# Shaping a nanobody against yeast mitochondrial acyl carrier protein

The target is the carrier domain of the mitochondrial acyl carrier protein from Saccharomyces cerevisiae, which holds growing acyl chains during fatty acid synthesis. The binding site is mostly helical and strongly acidic, with hydrophobic side chains lying among the aspartates and glutamates.

Target sequence: DQVSQRVIDVIKAFDKNSPNIANKQISSDTQFHKDLGLDSLDTVELLVAIEEEFDIEIPDKVADELRSVGETVDYIASNP

Starting nanobody (VHH): DVQLVESGGGSVQAGGSLRLSCAASGKDLNILLMGWFRQAPGKEREGVAAGRTRRDKTYYADSVKGRFTVSLDNAENTVYLQMNSLKPEDTALYYCAALVPLGGVGEYLEYYRYWGQGTQVTVSS

Backbone model:
């Protein structure tokens, strides 16, 4: 859907100098650490980019628990 | 382009303190996040701490919580890292990083992470 695709687009644009991310197949099951190799601060940077894209705020407790693309999409869809 | 200049590294005995600074410069800066990463010899780079430029919100790796404090001076585009209770395990090359959004014609989303050259922190026992 539209939210999922926008999230995936942010991830692919996140580090354009890292072709390994651009070459990976990203789906709702994709996990930031396990599948994309992002540590916790990398994940914070990604979620900040998502906040900017969607003009939202993600509370710290929620951000600490978002581990996958699908979880992130679900949060955004539930908190327009 | 964004240029990042770190300072404040050095050698200290365990239990000591150091304060790192990183100033960003460039035209039309639109930095979302500034922070610190580190890499010890033989280890992967890891994130240490970061702060939002537009909100009073900070993030820390578990290994440094309670000992390190990140702060930002938005007027100067400068991030600081106060490192207290230093341990030999904190020995590493510390890099400043900045997250900058970019828009492109035909592509609506691009983000760059800019890196400084790094400043060495050495903690002896």
């Amino acid at each position: 859907d539209q939210v999922s695709q926008r999230v995936i687009d942010v991830i692919k644009a996140f580090d354009k100098n890292s072709p390994n991310i651009a070459n990976k197949q990203i789906s709702s099951d994709t996990q930031f650490h396990k599948d994309l190799g992002l540590d916790s601060l990398d994940t914070v940077e990604l979620l900040v980019a998502i906040e900017e894209e969607f003009d939202i705020e993600i509370p710290d407790k929620v951000a600490d628990e978002l581990r996958s693309v699908g979880e992130t999409v679900d949060y955004i869809a539930s908190n327009p | 382009d964004v240029q990042l200049v770190e300072s404040g590294g050095g050698s200290v005995q365990a239990g000591g303190s150091l304060r790192l600074s990183c100033a960003a410069s460039g035209k039309d800066l639109n930095i979302l996040l500034m922070g610190w990463f580190r890499q010890a010899p033989g280890k992967e780079r890891e994130g240490v701490a970061a702060g939002r430029t537009r909100r009073d919100k900070t993030y820390y790796a578990d290994s440094v919580k309670g000992r390190f404090t990140v702060s930002l001076d938005n007027a100067e585009n400068t991030v600081y890292l106060q490192m207290n209770s230093l341990k030999p395990e904190d020995t590493a090359l510390y890099y400043c990083a900045a997250l900058v959004p970019l828009g492109g014609v035909g592509e609506y989303l691009e983000y760059y992470r800019y890196w400084g050259q790094g400043t060495q922190v050495t903690v002896s026992s």

All structures and binding outcomes here come from computation, not measurement. Residues are numbered sequentially along each chain, without an antibody numbering scheme.

In the starting model, the binder uses its framework and its variable loops, CDR1, CDR2 and CDR3. Hydrophobic side chains cover target Leu41, Val44 and Val48, while arginines and a lysine pair with the surrounding acids. Each variant is built on the best design so far and compared with it.

## CDR3 and the hydrophobic patch

The first variant puts glutamate in place of Tyr112 and lysine in place of Arg113, both in CDR3. Predicted binding is about the same. The lysine keeps the arginine's salt bridges to target Asp42 and Glu45 but not to Asp15, and the glutamate only grazes target Lys16, where the tyrosine used to rest. These losses do not register in the outcome, and the starting design stays.

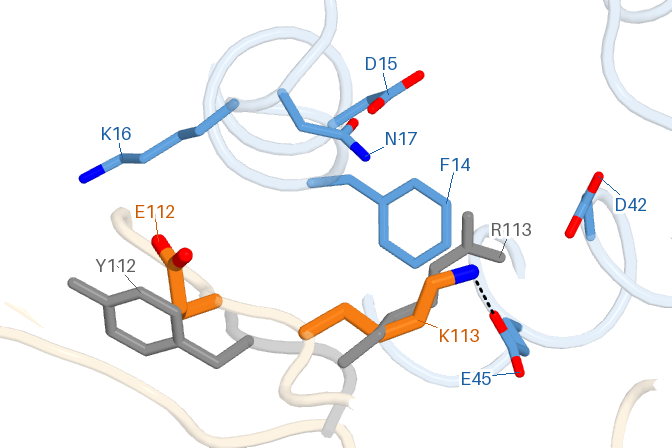
Lysine in place of Arg113 and glutamate in place of Tyr112, with old side chains gray, new ones orange, and target residues, including Asp15, Lys16, Asp42 and Glu45, blue. Here and below, any dashes link polar atoms that lie close in one sampled model; the text goes by what most predictions agree on, which may be fewer bonds.

With phenylalanine in place of Leu32 in CDR1 and leucine in place of Tyr59 in CDR2, the nanobody is predicted to bind worse. Originally, Leu32 lies against target Val48 and Glu52, and binder Tyr59 against target Val44. The variant cannot be placed reliably on the target, so there are no new contacts to explain the loss.

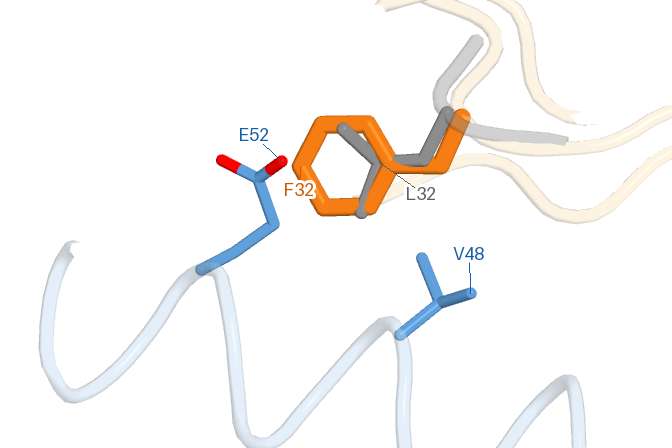
Phenylalanine in place of Leu32, with target Val48 and Glu52.

Valine in place of Tyr59, together with isoleucine in place of Tyr111 in CDR3, leaves the modelled interaction essentially unchanged. The valine touches target Leu41 as well as Val44. The isoleucine gives up the tyrosine's hydrogen bond to the backbone of target Ala49, but sits against that residue and Glu52. Gains and losses may cancel, and neither substitution is kept.

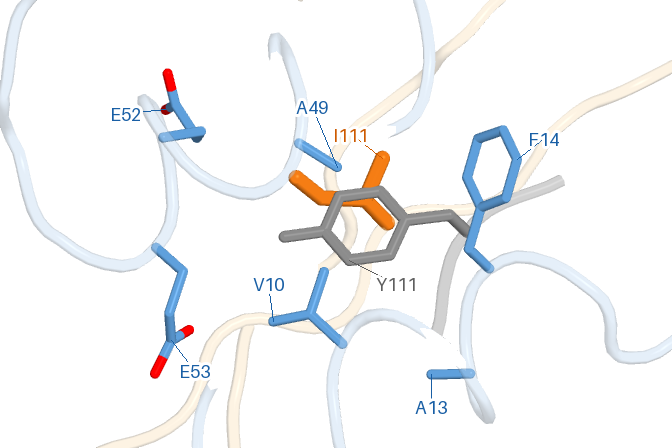
Isoleucine in place of Tyr111, with target residues including Ala49, Glu52 and Glu53.

## Around target Glu52 and Glu53

Next come valine in place of Pro101 and lysine in place of Leu109, both in CDR3. The pair is predicted to improve binding. The proline has no lasting target contact, whereas the valine leans on target Glu52. The lysine trades the leucine's contact with target Glu53 for a salt bridge to Glu52 and a hydrogen bond to its backbone. A positive charge plausibly suits this acidic stretch, though either substitution could be responsible. Both are carried forward.

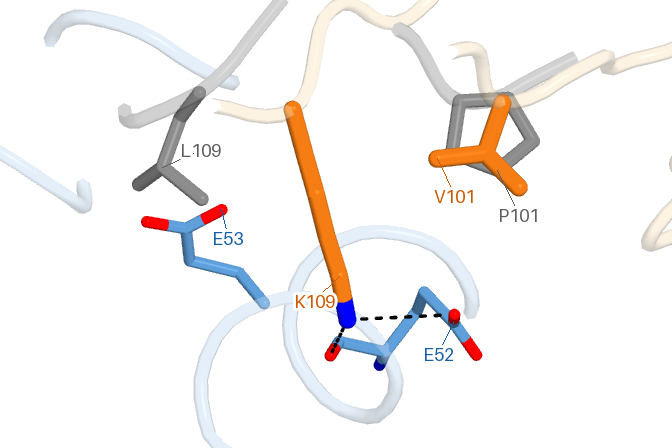
Lysine in place of Leu109 and valine in place of Pro101 beside target Glu52 and Glu53, with the old binder overlaid on the new pose.

A variant with tryptophan in place of Arg55 in CDR2 and proline in place of Tyr111 underperforms in silico. Tryptophan touches target Glu51 and Glu57 but cannot reproduce the arginine's salt bridges to them. In the best design so far, binder Tyr111 now lies across target Val10, Ala49, Glu52 and Glu53, hydrogen bonding to the side chain and backbone of Glu53. Of these, proline reaches only Ala49 and Glu52. Lost polar contacts at either position could account for the result.

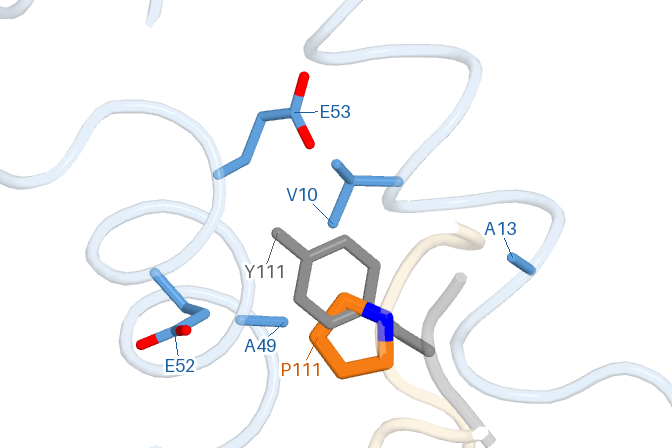
Proline in place of Tyr111, with target Val10, Ala13, Ala49, Glu52 and Glu53.

With glutamate in place of Leu32 and phenylalanine in place of Tyr111, the modelled interaction gets weaker. The glutamate loses the leucine's contact with target Val48 and brings a negative charge close to target Glu52. The phenylalanine, lacking a hydroxyl, loses the hydrogen bonds and here no longer touches target Val10 or Glu53. Charge repulsion is a likely contributor, although it is not tested alone.

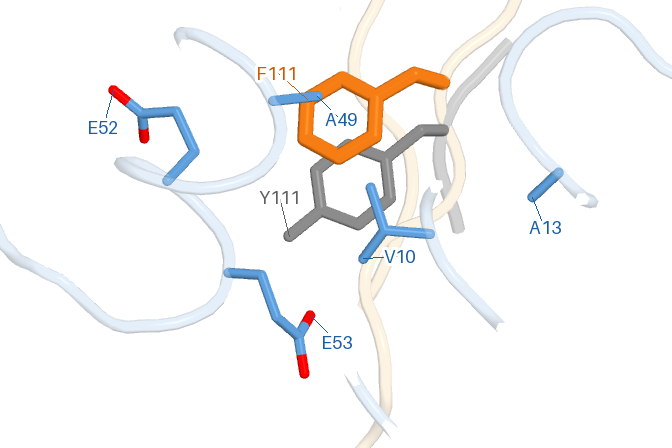
Phenylalanine in place of Tyr111, with target Val10, Ala13, Ala49, Glu52 and Glu53.

## The helix face at target Val44 and Val48

Methionine in place of Leu33, a lone substitution in CDR1, has a positive predicted effect. Leucine contacts only target Glu45, while methionine also covers target Val44 and Val48. Its longer, flexible side chain probably fits this hydrophobic surface better. Elsewhere, binder Arg113 gains a backbone-to-backbone hydrogen bond with target Phe14 and a salt bridge with target Asp15. This becomes the best design so far.

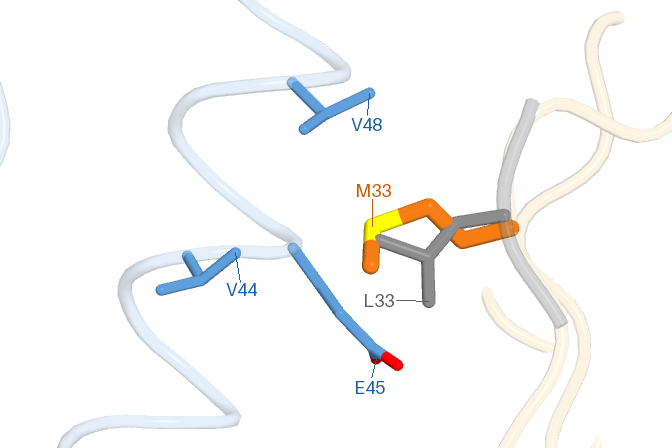
Methionine in place of Leu33, with target Val44, Glu45 and Val48.

Combining isoleucine in place of Arg52 in CDR2 with methionine in place of Tyr111 is predicted to impair binding. The isoleucine still touches target Val48, but the salt bridge to target Glu51 is gone. The methionine retains much of the tyrosine's packing, yet misses target Val10 and the hydrogen bonds to target Glu53. Packing alone seems insufficient at one or both positions.

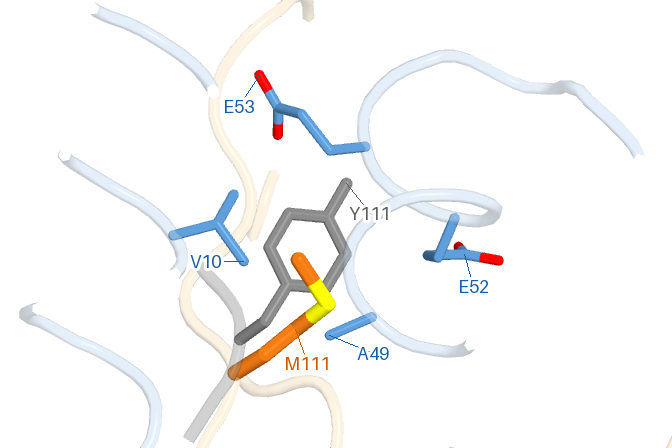
Methionine in place of Tyr111, with target Val10, Ala49, Glu52 and Glu53.

With arginine in place of Tyr59 as its only change, the next variant is predicted to bind worse. The tyrosine at this stage covers target Leu41 and Val44. Arginine keeps the Val44 contact and finds a salt bridge to target Asp64, but lets go of Leu41. The backbone bond between binder Arg113 and target Phe14 also disappears. Even on an acidic target, a new salt bridge apparently need not repay what it displaces.

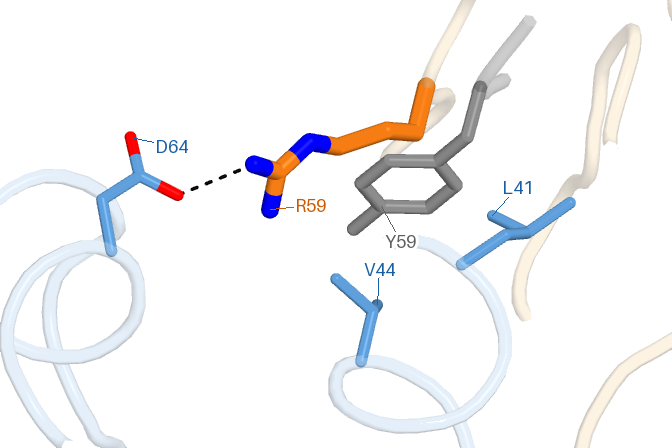
Arginine in place of Tyr59, with target Leu41, Val44 and Asp64.

## CDR3 from target Phe14 to Glu53

For aspartate in place of Leu99 in CDR3 plus lysine in place of Arg113, the predicted effect is negative. The leucine nestles against target Phe14, Val48 and Ala49, whereas aspartate keeps only Phe14 among these and sits near the like charge of target Glu45. The lysine holds on to Glu45 and gains a backbone hydrogen bond to target Asn17, but loses the arginine's links to target Phe14, Asp15 and Asp42. Either change could be costly.

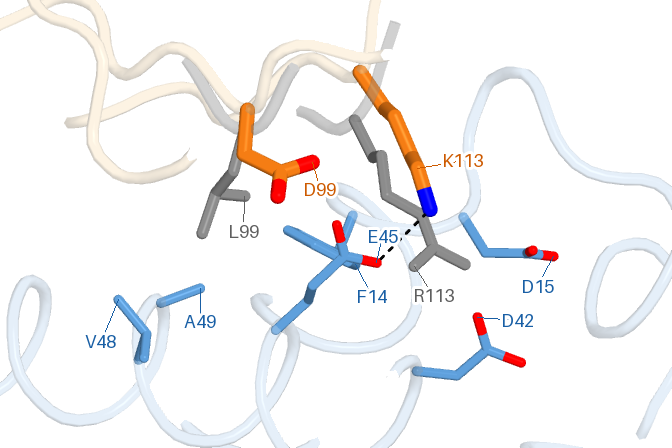
Lysine in place of Arg113 and aspartate in place of Leu99, with target Phe14, Asp15, Asp42, Glu45, Val48 and Ala49.

Phenylalanine in place of Tyr111 and lysine in place of Tyr112 make little difference to predicted binding. This time the phenylalanine preserves the tyrosine's packing and sacrifices just its hydrogen bonds. The lysine merely brushes target Ala13, where binder Tyr112 rests on both target Ala13 and Lys16. The ring at binder position 111 may matter more than its hydroxyl. The variant is not retained.

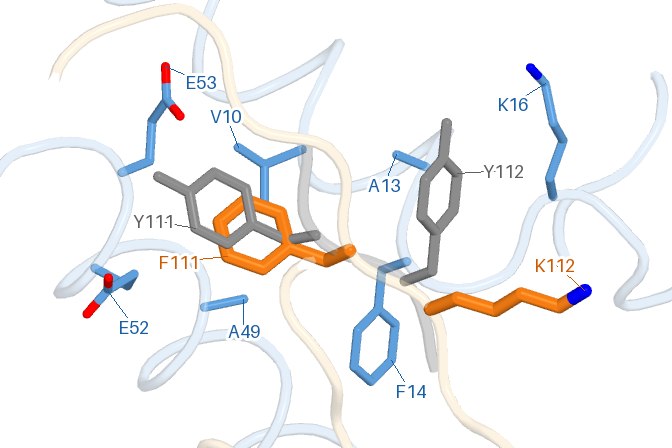
Phenylalanine in place of Tyr111 and lysine in place of Tyr112, with target residues including Val10, Ala13, Lys16 and Glu53.

Pairing phenylalanine in place of Tyr111 with glutamate in place of Tyr112 also performs about level in silico. The phenylalanine packs as in the previous variant, and the glutamate exchanges the tyrosine's packing for a salt bridge to target Lys16. Opposite charges at binder position 112 thus fare alike, suggesting that charge there is not decisive. The best design so far stands.

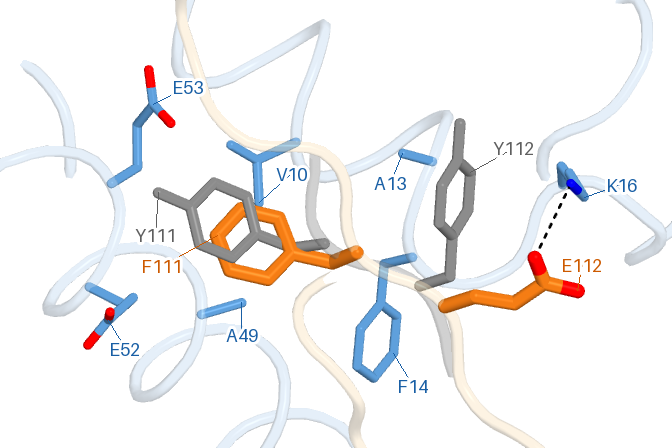
Phenylalanine in place of Tyr111 and glutamate in place of Tyr112, with target residues including Ala13, Lys16, Ala49 and Glu53.

A variant with arginine in place of Asn30 in CDR1 and arginine in place of Tyr108 in CDR3 outperforms the best design so far in silico. Neither original residue holds a consistent target contact. Binder Arg108 now forms a salt bridge with target Glu53, while binder Arg30 still has no steady partner. The bridge is the visible gain, but added positive charge could also help at longer range, so the credit cannot be divided. Both arginines are kept.

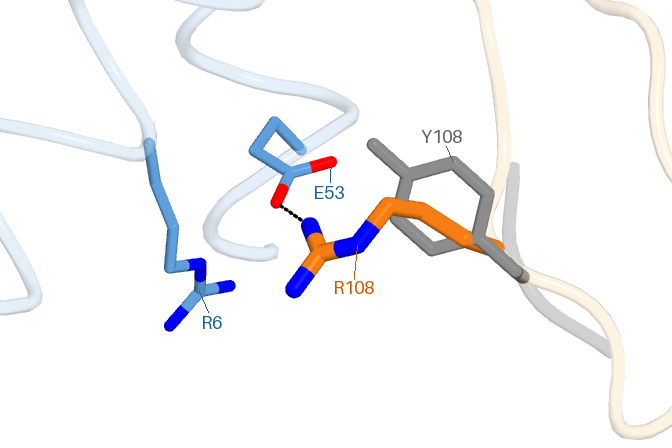
Arginine in place of Tyr108, with target Arg6 and Glu53.

## Around target Asp15 and Lys16

Arginine in place of Lys57 in CDR2, along with lysine in place of Arg113, weakens the modelled interaction. The new arginine maintains the salt bridge to target Asp60 and adds packing there. The new lysine pairs with target Asp42 and Glu45 but loses Phe14 and Asp15. Binder Arg45, in the framework, also loses its bridges to target Asp15 and Asp42. Conserving charge does not conserve this network.

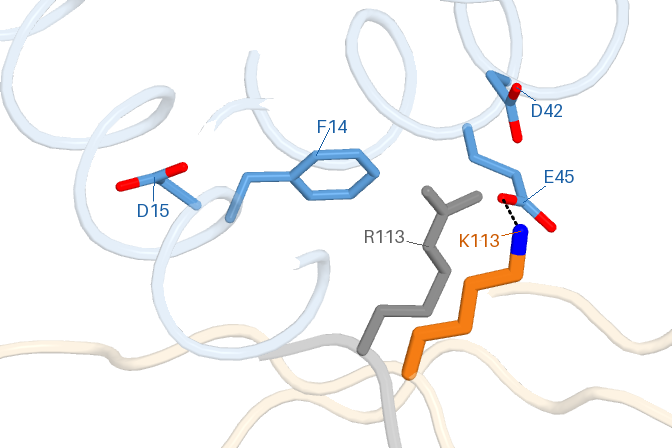
Lysine in place of Arg113, with target Phe14, Asp15, Asp42 and Glu45.

On its own, lysine in place of Arg113 is predicted to impair binding. Again the bridges to target Asp42 and Glu45 survive, while the Asp15 bridge and the packing and backbone bond with Phe14 do not. Arginine's broad guanidinium group probably spans these acids in a way that lysine's amine cannot. The same substitution shows no net cost in the first variant, but that involves a second change and a parent without the Phe14 contacts.

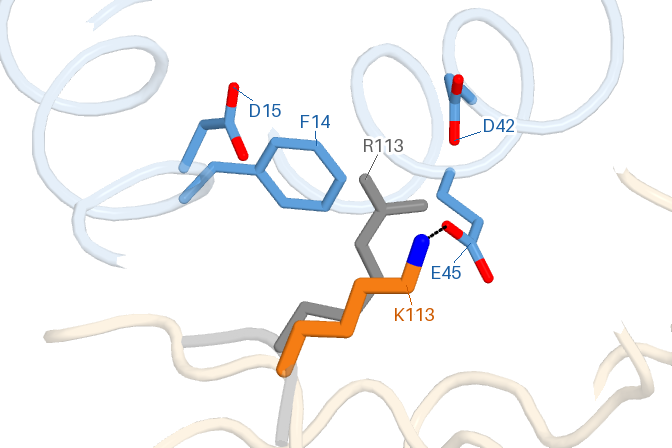
Lysine in place of Arg113, beside target Phe14, Asp15, Asp42 and Glu45.

With phenylalanine in place of Tyr111 and aspartate in place of Tyr112, the predicted effect is negative. The phenylalanine keeps its packing without the hydrogen bonds to target Glu53. The aspartate bridges to target Lys16 but leaves Ala13, and binder Arg113 loses its backbone bond to target Phe14. The earlier glutamate variant, built on a different parent, shows much the same changes at no cost, so the contacts do not explain the difference.

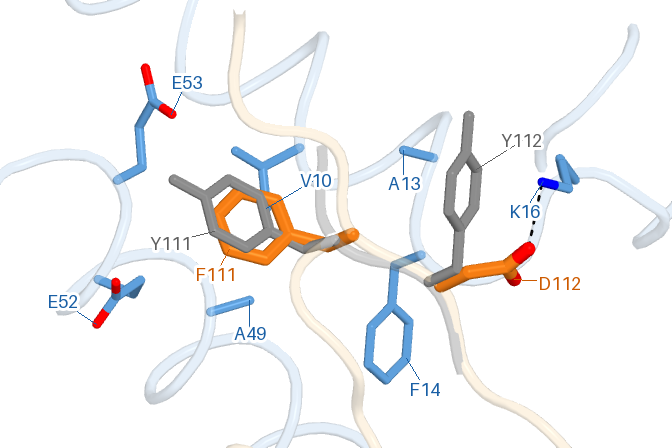
Phenylalanine in place of Tyr111 and aspartate in place of Tyr112, with target residues including Ala13, Phe14, Lys16 and Glu53.

## The whole interface

The best design overall has arginine in place of Asn30, methionine in place of Leu33, valine in place of Pro101, arginine in place of Tyr108 and lysine in place of Leu109. It is predicted to bind far better than the starting nanobody, with moderate confidence in the modelled interface.

Final sequence: DVQLVESGGGSVQAGGSLRLSCAASGKDLRILMMGWFRQAPGKEREGVAAGRTRRDKTYYADSVKGRFTVSLDNAENTVYLQMNSLKPEDTALYYCAALVVLGGVGERKEYYRYWGQGTQVTVSS

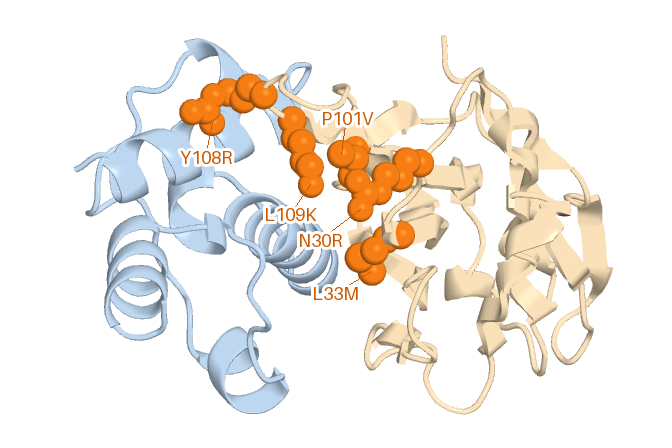
The final complex, with the target pale blue, the binder pale orange, and side chains that differ from the start shown as orange spheres.

The predictions favor a binder with a hydrophobic center and a positively charged rim. In the center, binder Leu32, Met33, Phe37, Tyr59 and Leu99 cover target Phe14, Leu41, Val44, Val48 and Ala49, with methionine preferred over leucine at binder position 33. An aromatic ring at binder position 111 can extend the packing to target Val10, and tyrosine adds hydrogen bonds to target Glu53. Binder position 112 looks more tolerant, though no replacement tried comes with a predicted gain.

On the rim, the models favor basic residues at binder positions 108 and 109, facing target Glu53 and Glu52, alongside the salt bridges of binder Arg45, Arg52, Arg55 and Lys57. At binder position 113 they specifically prefer arginine, which ties together target Phe14, Asp15, Asp42 and Glu45. They disfavor variants that put acids at binder positions 32 or 99, swap the CDR2 arginines for hydrophobic residues, or trade the packing of binder Tyr59 for a salt bridge, though only the last of these is tested in isolation.